# Designing a minibinder for an actinomycete glutaredoxin

This site asks a binder to cover greasy and aromatic side chains while accommodating the polar groups among them. On the target, a glutaredoxin family protein from Actinomycetes, a tyrosine, a tryptophan and two histidines lie near a leucine and several charged residues.

Target sequence: MPAALPRIVLVGKPGCHLCEAARATVARVAADTGEEWVEHSILDDQQLHERYWERIPVLLVDGVQVDYWHVDEQRMRAALARGRRL

Starting binder, 92 residues: RHSGSFSPEIKRRREKLRLALLKIVAKAKTEEEGRKAIKAFLEKNGISFVEYPGSPEVYSIVALLETDDGRISFLFEYDKKTKEWRLIAGLQ

In silico complex, binder last:
């Protein structure tokens, strides 16, 4: 089933309490919409660390930053509803 | 031409708010004092916010300013170990 790349990417790290809240929102919305998601940790990637360390958690949908620090469920759903771009 | 998404006027508004909020943060001597002062300022200025109070290590407020050019965010953190407030203004 893994033919499509996940549309939803959360950039964060373990032990970040804003990231825990964002992860819960992302997991719930992803389940509701049938979308897959992945998380990348800034602890595992120096380029992610340099780019995002002060802004985590960052939500990306289809490669576009939607929210950072606070992930808004309605904004996430709106981004997913726009569909994939070709 | 893909600089920031915010007009010069909105960038100036963000900077004025950032400076005012920094003064509030600098005066706050406790978690409660800062929490009350930050929220009072945000409420007075019609700025929405979300609190993240549940961590034993950090209390956070994310302020969400809606503008014609999009949402501007400010993050306030109180580190419960070092007992210091800090403010980070969003770059979007």
């Amino acid at each position: 089933m893994p033919a499509a790349l996940p549309r939803i990417v959360l950039v964060g790290k373990p032990g970040c309490h804003l990231c825990e809240a964002a992860r819960a929102t992302v997991a719930r919305v992803a389940a509701d919409t049938g979308e897959e998601w992945v998380e990348h940790s800034i602890l595992d990637d120096q380029q992610l660390h340099e780019r995002y360390w002060e802004r985590i958690p960052v939500l990306l949908v289809d490669g576009v930053q939607v929210d950072y620090w606070h992930v808004d469920e309605q904004r996430m759903r709106a981004a997913l509803a726009r569909g994939r771009r070709l | 031409r893909h600089s920031g998404s915010f007009s010069p006027e909105i960038k100036r508004r963000r900077e004025k708010l950032r400076l005012a909020l920094l003064k509030i943060v600098a005066k706050a001597k406790t978690e409660e004092e800062g929490r009350k002062a930050i929220k009072a300022f945000l409420e007075k200025n019609g700025i929405s916010f979300v609190e993240y109070p549940g961590s034993p290590e950090v209390y956070s407020i994310v302020a969400l300013l809606e503008t014609d050019d999009g949402r501007i965010s400010f993050l306030f953190e109180y580190d419960k170990k070092t007992k210091e407030w800090r403010l980070i203004a969003g770059l979007q």

Every structure and every verdict on binding here comes from computation, and none from experiment.

The binder presents a four-stranded sheet to target His17, Leu18 and Ala21 on a helix, Tyr68 on a strand, and Trp69 and His70 in the following loop. All edits are to the binder. Each mutant is compared with the parent sequence, the best design so far, and its edits are dropped unless it becomes the new parent.

## S73M and Q92N

Ser73 in strand 3 rests against target Tyr68 and Trp69, and Gln92, ending strand 4, against Tyr68. The mutant comes out far behind in the prediction. It cannot be placed reliably on the target. Methionine may crowd the rings, but the shorter amide at 92 could also be responsible.

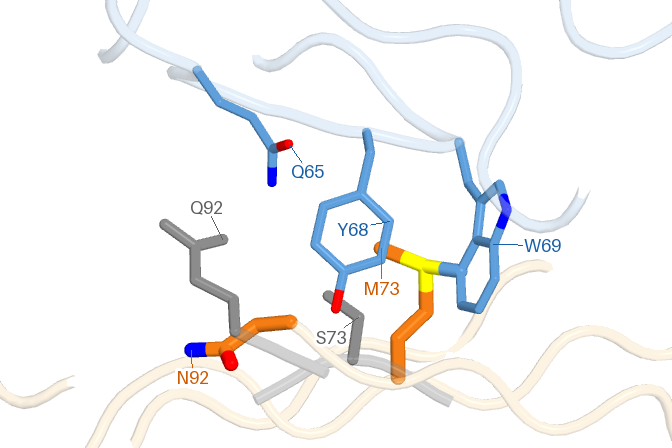
S73M and Q92N near target Gln65, Tyr68 and Trp69, with old side chains gray, new ones orange and target residues blue. In every panel, a dashed line is a polar contact in that particular model; the description keeps to bonds found in a majority of the models.

## S73N

The same serine, against target Tyr68 and Trp69, becomes asparagine. This mutant is predicted to bind more tightly and becomes the parent sequence. Asn73 keeps both contacts and adds hydrogen bonds with Tyr68, involving the backbone of each partner. A compact amide probably supplies polar partners without crowding the rings.

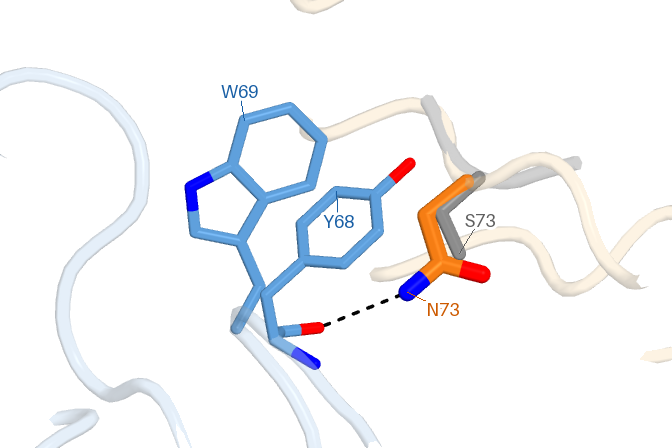
S73N beside target Tyr68 and Trp69.

## N73D

Asn73, hydrogen-bonded to target Tyr68 and touching Trp69, becomes its acidic counterpart. The prediction is essentially unchanged. Asp73 still hydrogen-bonds to Tyr68 and meets Trp69, although the backbone bonds go, as do the contacts of binder Leu64 with target His70 and binder Arg71 with target Asp72 and Arg75. Size and polarity seem to matter more than the exact bonding pattern.

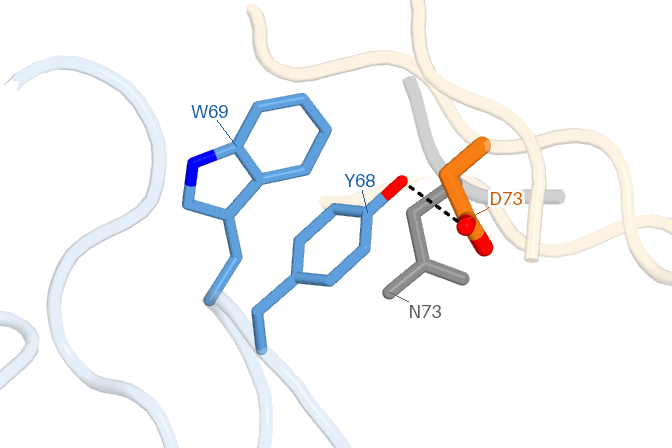
N73D beside target Tyr68 and Trp69.

## N73F

A phenyl ring replaces the amide lying against target Tyr68 and Trp69. Predicted binding is much weaker, and no dependable arrangement of the complex emerges. Aromatic neighbours might invite another ring, but this position apparently needs something small and polar.

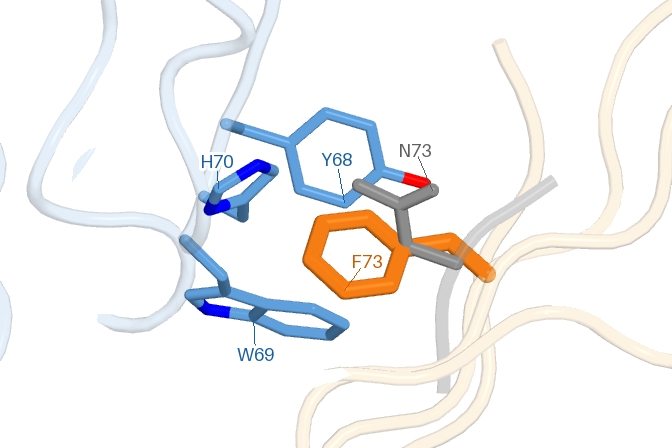
N73F laid onto the parent's pose, with target Tyr68, Trp69 and His70.

## R1K

Binder Arg1, in the terminal loop, lies near the like charge of target Arg51. The mutant comes out level with the parent in the prediction. Lys1 makes no lasting contact, suggesting that this end contributes little.

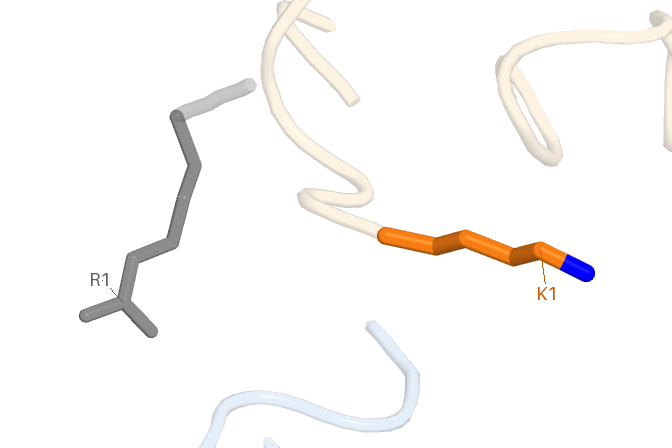
R1K, with the old binder laid onto the new pose and no target residue close enough to draw.

## D69E and I88N

Asp69 sits in a binder loop without steady target contact, while Ile88 in strand 4 leans on target Trp69. The pair comes out far ahead in the prediction and joins the parent sequence.

Glu69 makes no steady contact either, and Asn88 still meets Trp69. Binder Asn73 trades its backbone hydrogen bonds for a different bond to target Tyr68, and binder Gln92 gains one to target Asp67. The sheet may be seated better, but these contacts do not readily explain so large a gain, and neither edit can be credited alone.

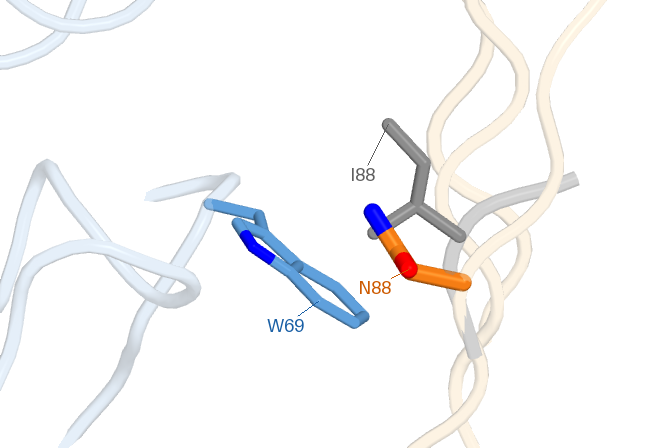
I88N beside target Trp69.

## R71Q and L91F

Arg71 in strand 3 now forms a salt bridge with target Asp67 and lies against target Arg75 despite their like charges. Leu91 in strand 4 hydrogen-bonds through its backbone to target Tyr68. The mutant is predicted to bind far more weakly.

Gln71 hydrogen-bonds to Arg75, and binder Glu66 gains a salt bridge there. However, the Asp67 bridge goes, and positions 73 and 91 both lose their bonds to Tyr68. The new interactions apparently cannot replace those along the target strand.

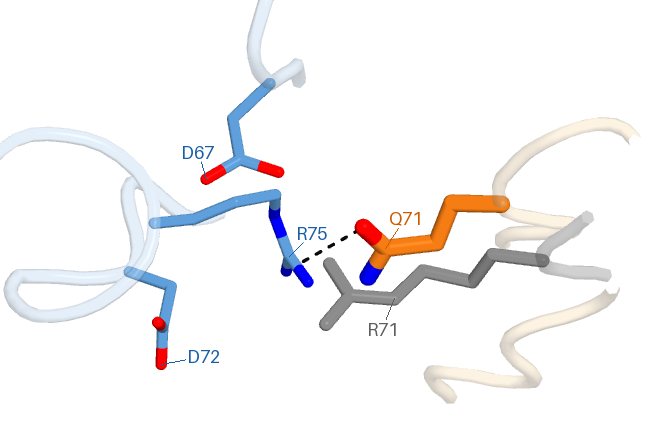
R71Q near target Asp67, Asp72 and Arg75.

## Y78F

Binder Tyr78 in strand 3 has no persistent target partner. Removing its hydroxyl leaves predicted binding about where it was. Phe78 also stays clear of the interface, which probably explains the tolerance.

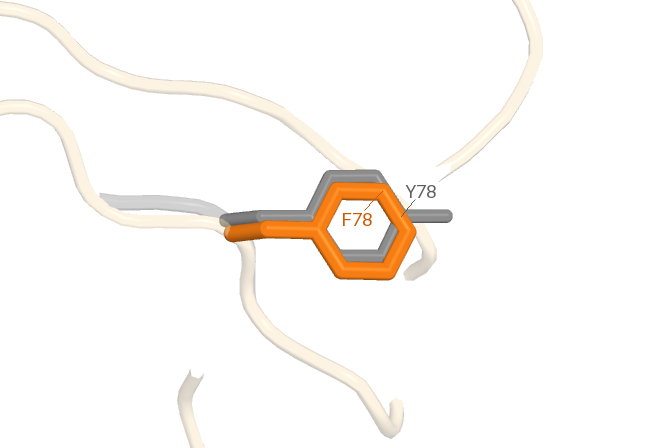
Y78F, with no target residue close enough to draw.

## R1Q and S5N

Neither of the binder's loop residues Arg1 and Ser5 holds a target contact in this parent. The prediction hardly moves. Both new amides remain unengaged, so even the terminal arginine's charge seems dispensable.

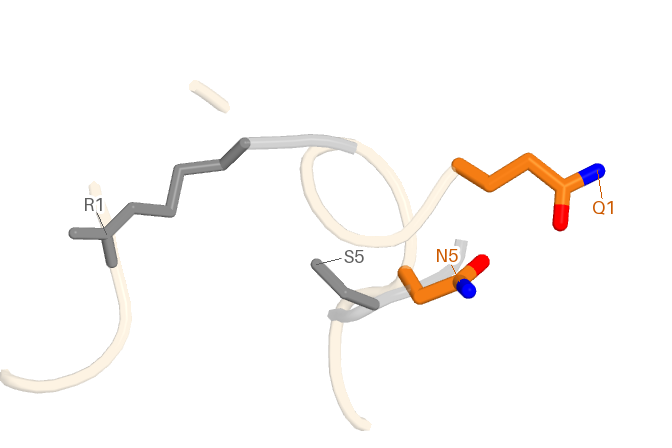
R1Q and S5N, with the old binder laid onto the new pose and no target residue in range.

## Y52M

Tyr52 in strand 1 touches target His17, Leu18, Ala21 and His70, and hydrogen-bonds to His70. With methionine, the binder falls far behind in the prediction. Only the Leu18 contact survives. Hydrophobicity alone seems insufficient: tyrosine's broad ring and hydroxyl span the target's helix and loop together.

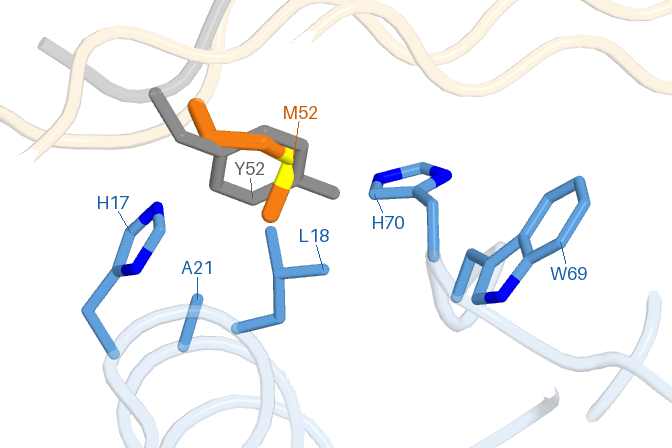
Y52M among target His17, Leu18, Ala21, Trp69 and His70.

## V62A and L91R

Val62 in strand 2 sits against target Trp69 and His70, and Leu91 makes its backbone bond to Tyr68. Much weaker binding is predicted. Ala62 only grazes His70, and Arg91 has no stable partner. Binder Asn73 switches to the backbone of Tyr68, and binder Gln92 releases target Asp67. A gap beside the rings, a disturbed strand 4, or both could be the cause.

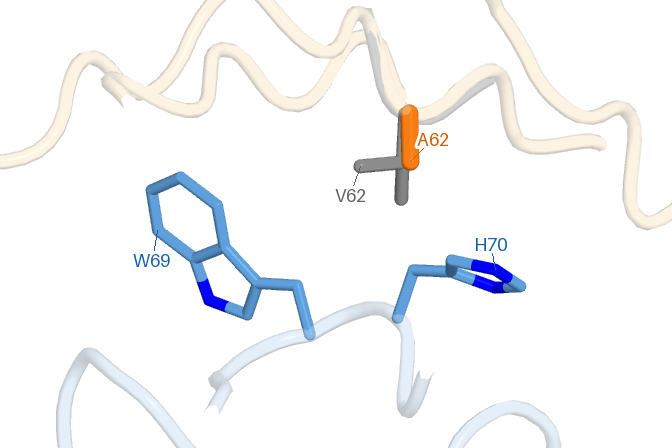
V62A beside target Trp69 and His70.

## S55D and L75A

Binder Ser55, in a loop, touches target His17, while Leu75 in strand 3 contacts Leu18 and Trp69. This mutant trails the parent by a wide margin in the prediction.

Asp55 keeps His17 but brings a negative charge near target Glu20. Ala75 retains only Trp69, binder Val62 picks up Leu18, and binder Gln92 loses its bond to target Asp67. Repulsion and reduced hydrophobic burial are both plausible costs.

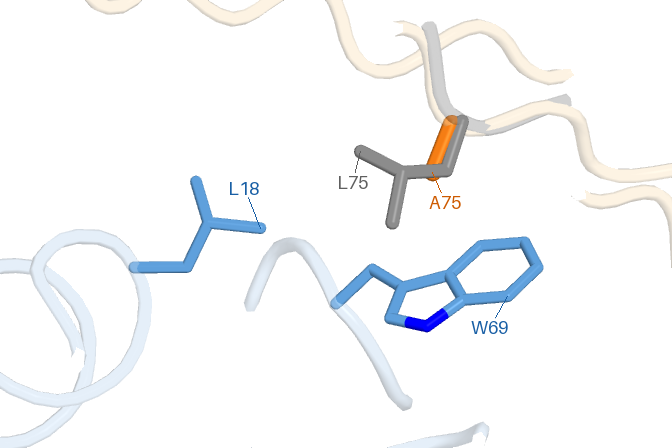
L75A beside target Leu18 and Trp69.

## R71D and G90V

Binder Arg71 pairs with target Asp67, and Gly90 in strand 4 brushes Tyr68 and Trp69. The mutant comes out far behind in the prediction, with no trustworthy placement on the target. Asp71 would set an acid near Asp67, and Val90 would add bulk close to the rings. Either could be disruptive.

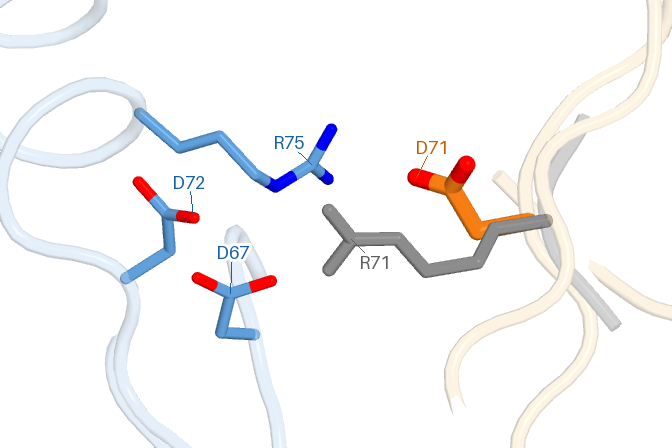
R71D laid onto the parent's pose, near target Asp67, Asp72 and Arg75.

## I10L and L64M

Ile10 in the binder's first helix has no regular target contact, and Leu64 in strand 2 just reaches target His70. Tighter binding is predicted, and both edits enter the parent sequence.

Met64 now lies firmly against His70, while Leu10 stays out of contact. Binder Val62 gains target Leu18, and binder Gln92 moves its hydrogen bond from target Asp67 to the backbone of Gln65. Methionine's flexible reach is an attractive explanation, though an indirect effect of Leu10 remains possible.

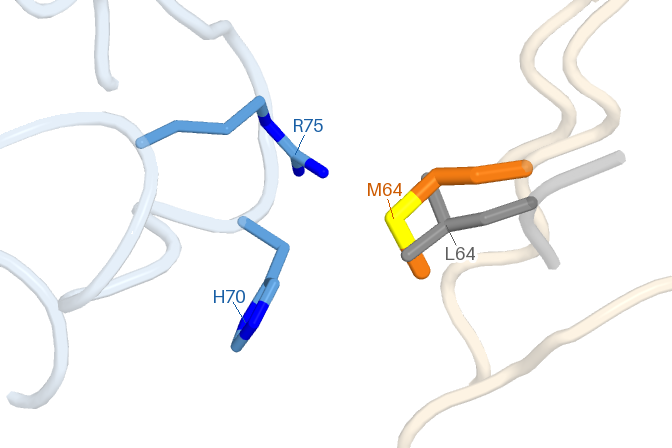
L64M near target His70 and Arg75.

## Y52R and F74I

Tyr52 covers target Leu18, Ala21 and His70 and hydrogen-bonds to the last, while Phe74 in strand 3 skims Trp69. The mutant is predicted to bind more weakly.

Arg52 touches His17, Leu18 and Ala21 and keeps the hydrogen bond, but no longer lies against His70. Ile74 remains marginal, and binder Val62 loses Leu18. Arginine may only partly imitate the ring, although the edit at 74 could contribute.

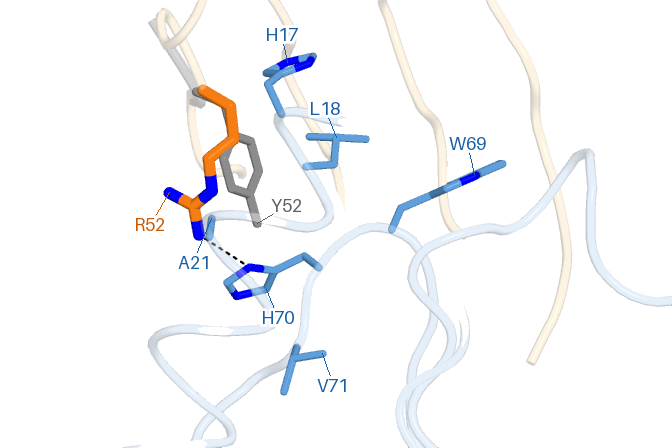
Y52R among target His17, Leu18, Ala21, Trp69, His70 and Val71.

## R71K and A89K

Binder Arg71 bridges to target Asp67, and Ala89 in strand 4 lightly touches target Arg55 and Trp69. The prediction puts this mutant far behind.

Lys71 preserves the bridge and the Arg75 contact, but Lys89 finds no partner. Binder Leu91 loses its bond to target Tyr68, Asn73 shifts to that residue's backbone, and Val62 loses Leu18. Keeping the bridge is not enough here, perhaps because a lysine near Arg55 unsettles strand 4.

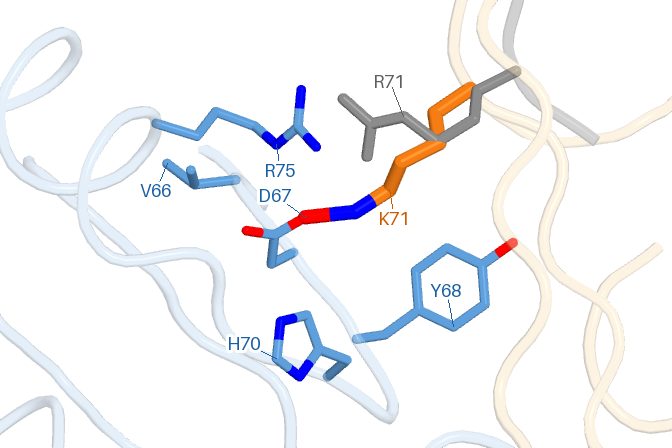
R71K near target Val66, Asp67, Tyr68, His70 and Arg75.

## Q92E

Binder Gln92 hydrogen-bonds to the backbone of target Gln65 and Val66 and rests on Tyr68. Glutamate comes out behind in the prediction. It makes only glancing contact with Gln65 and Tyr68, and binder Val62 loses Leu18. The likely reason is that an amide can donate hydrogen bonds to backbone carbonyls, whereas a carboxylate cannot.

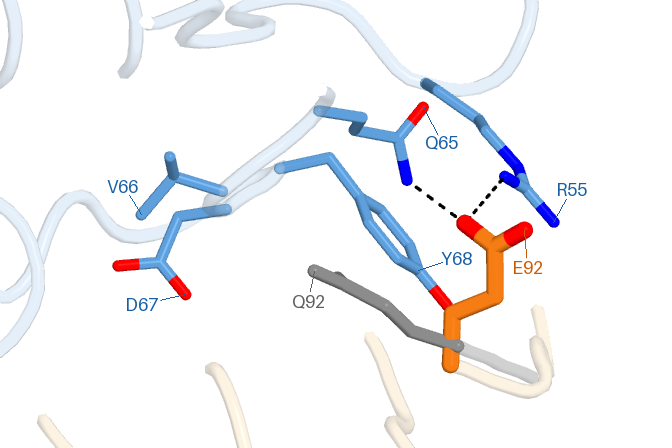
Q92E near target Arg55, Gln65, Val66, Asp67 and Tyr68.

## R71I and F74L

Binder Arg71 engages target Asp67 and Arg75, while Phe74 sits at the edge of Trp69. Predicted binding weakens. Ile71 forfeits the salt bridge and scarcely reaches Arg75, Leu74 stays peripheral, and binder Gln92 swaps its Gln65 bond for one to Asp67. The missing charge pair may matter, but its effect is not isolated.

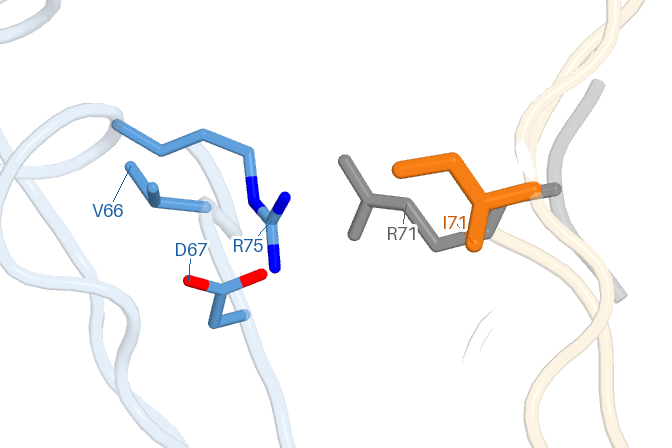
R71I near target Val66, Asp67 and Arg75.

## L91I and Q92R

Binder Leu91 and Gln92 hydrogen-bond along the target strand, to Tyr68 and to the backbone of Gln65 and Val66, respectively. The mutant is predicted to bind much more weakly. Ile91 merely brushes target Arg55 and Tyr68, and Arg92 makes only a backbone bond to Arg55. Together the edits appear to loosen strand 4 from its partner.

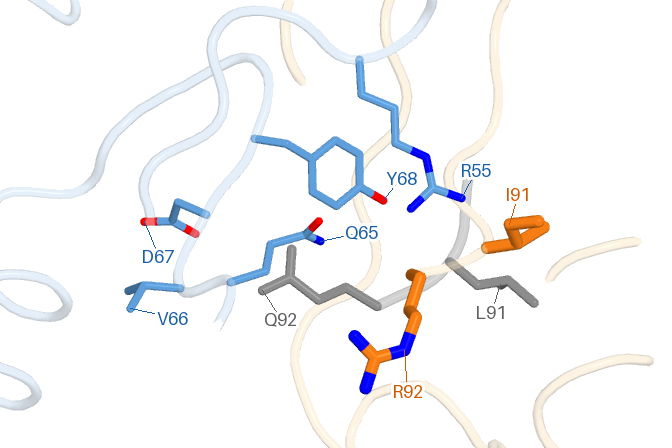
L91I and Q92R near target Arg55, Gln65, Val66, Asp67 and Tyr68.

## What this target wants from a binder

The best design carries I10L, L64M, D69E, S73N and I88N. It comes out far ahead of the start in the prediction, with a confidently modelled interface.

Final sequence: RHSGSFSPELKRRREKLRLALLKIVAKAKTEEEGRKAIKAFLEKNGISFVEYPGSPEVYSIVAMLETDEGRINFLFEYDKKTKEWRLNAGLQ

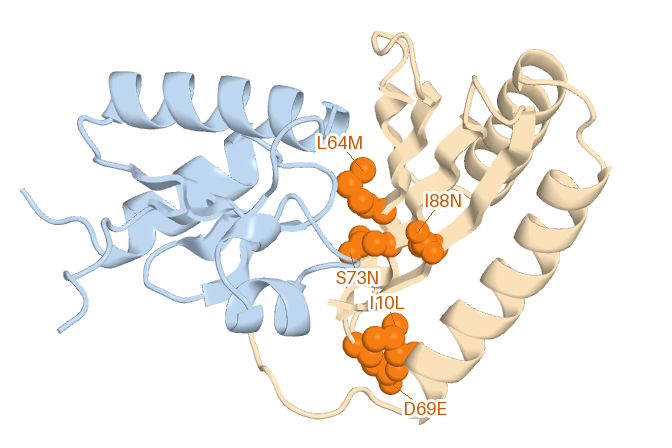
The final complex, with the target pale blue, the binder pale orange and side chains that differ from the start as orange spheres.

The predictions favor a hydrophobic core on the binder's sheet. Tyr52 spans target Leu18, Ala21 and His70, Val62 and Leu75 cover Leu18 and Trp69, and Val50 and Met64 meet His70. Binder Ser55, Val58 and Ser60 line target His17.

Along the target strand, the predictions favor a small polar residue at binder position 73 and a neutral glutamine at 92, alongside the backbone bond from Leu91 to target Tyr68. Binder Arg71 pairs with target Asp67, and Asn88 sits against Trp69. The evidence is clearest for positions 52, 73 and 92, which were edited alone.

The predictions argue against losing the ring at 52, adding bulk at 73 or placing an acid at 92. Less certainly, because the edits came in pairs, they disfavor shrinking 62 or 75, an acid at 55, and replacing Arg71 or residues 89 to 91.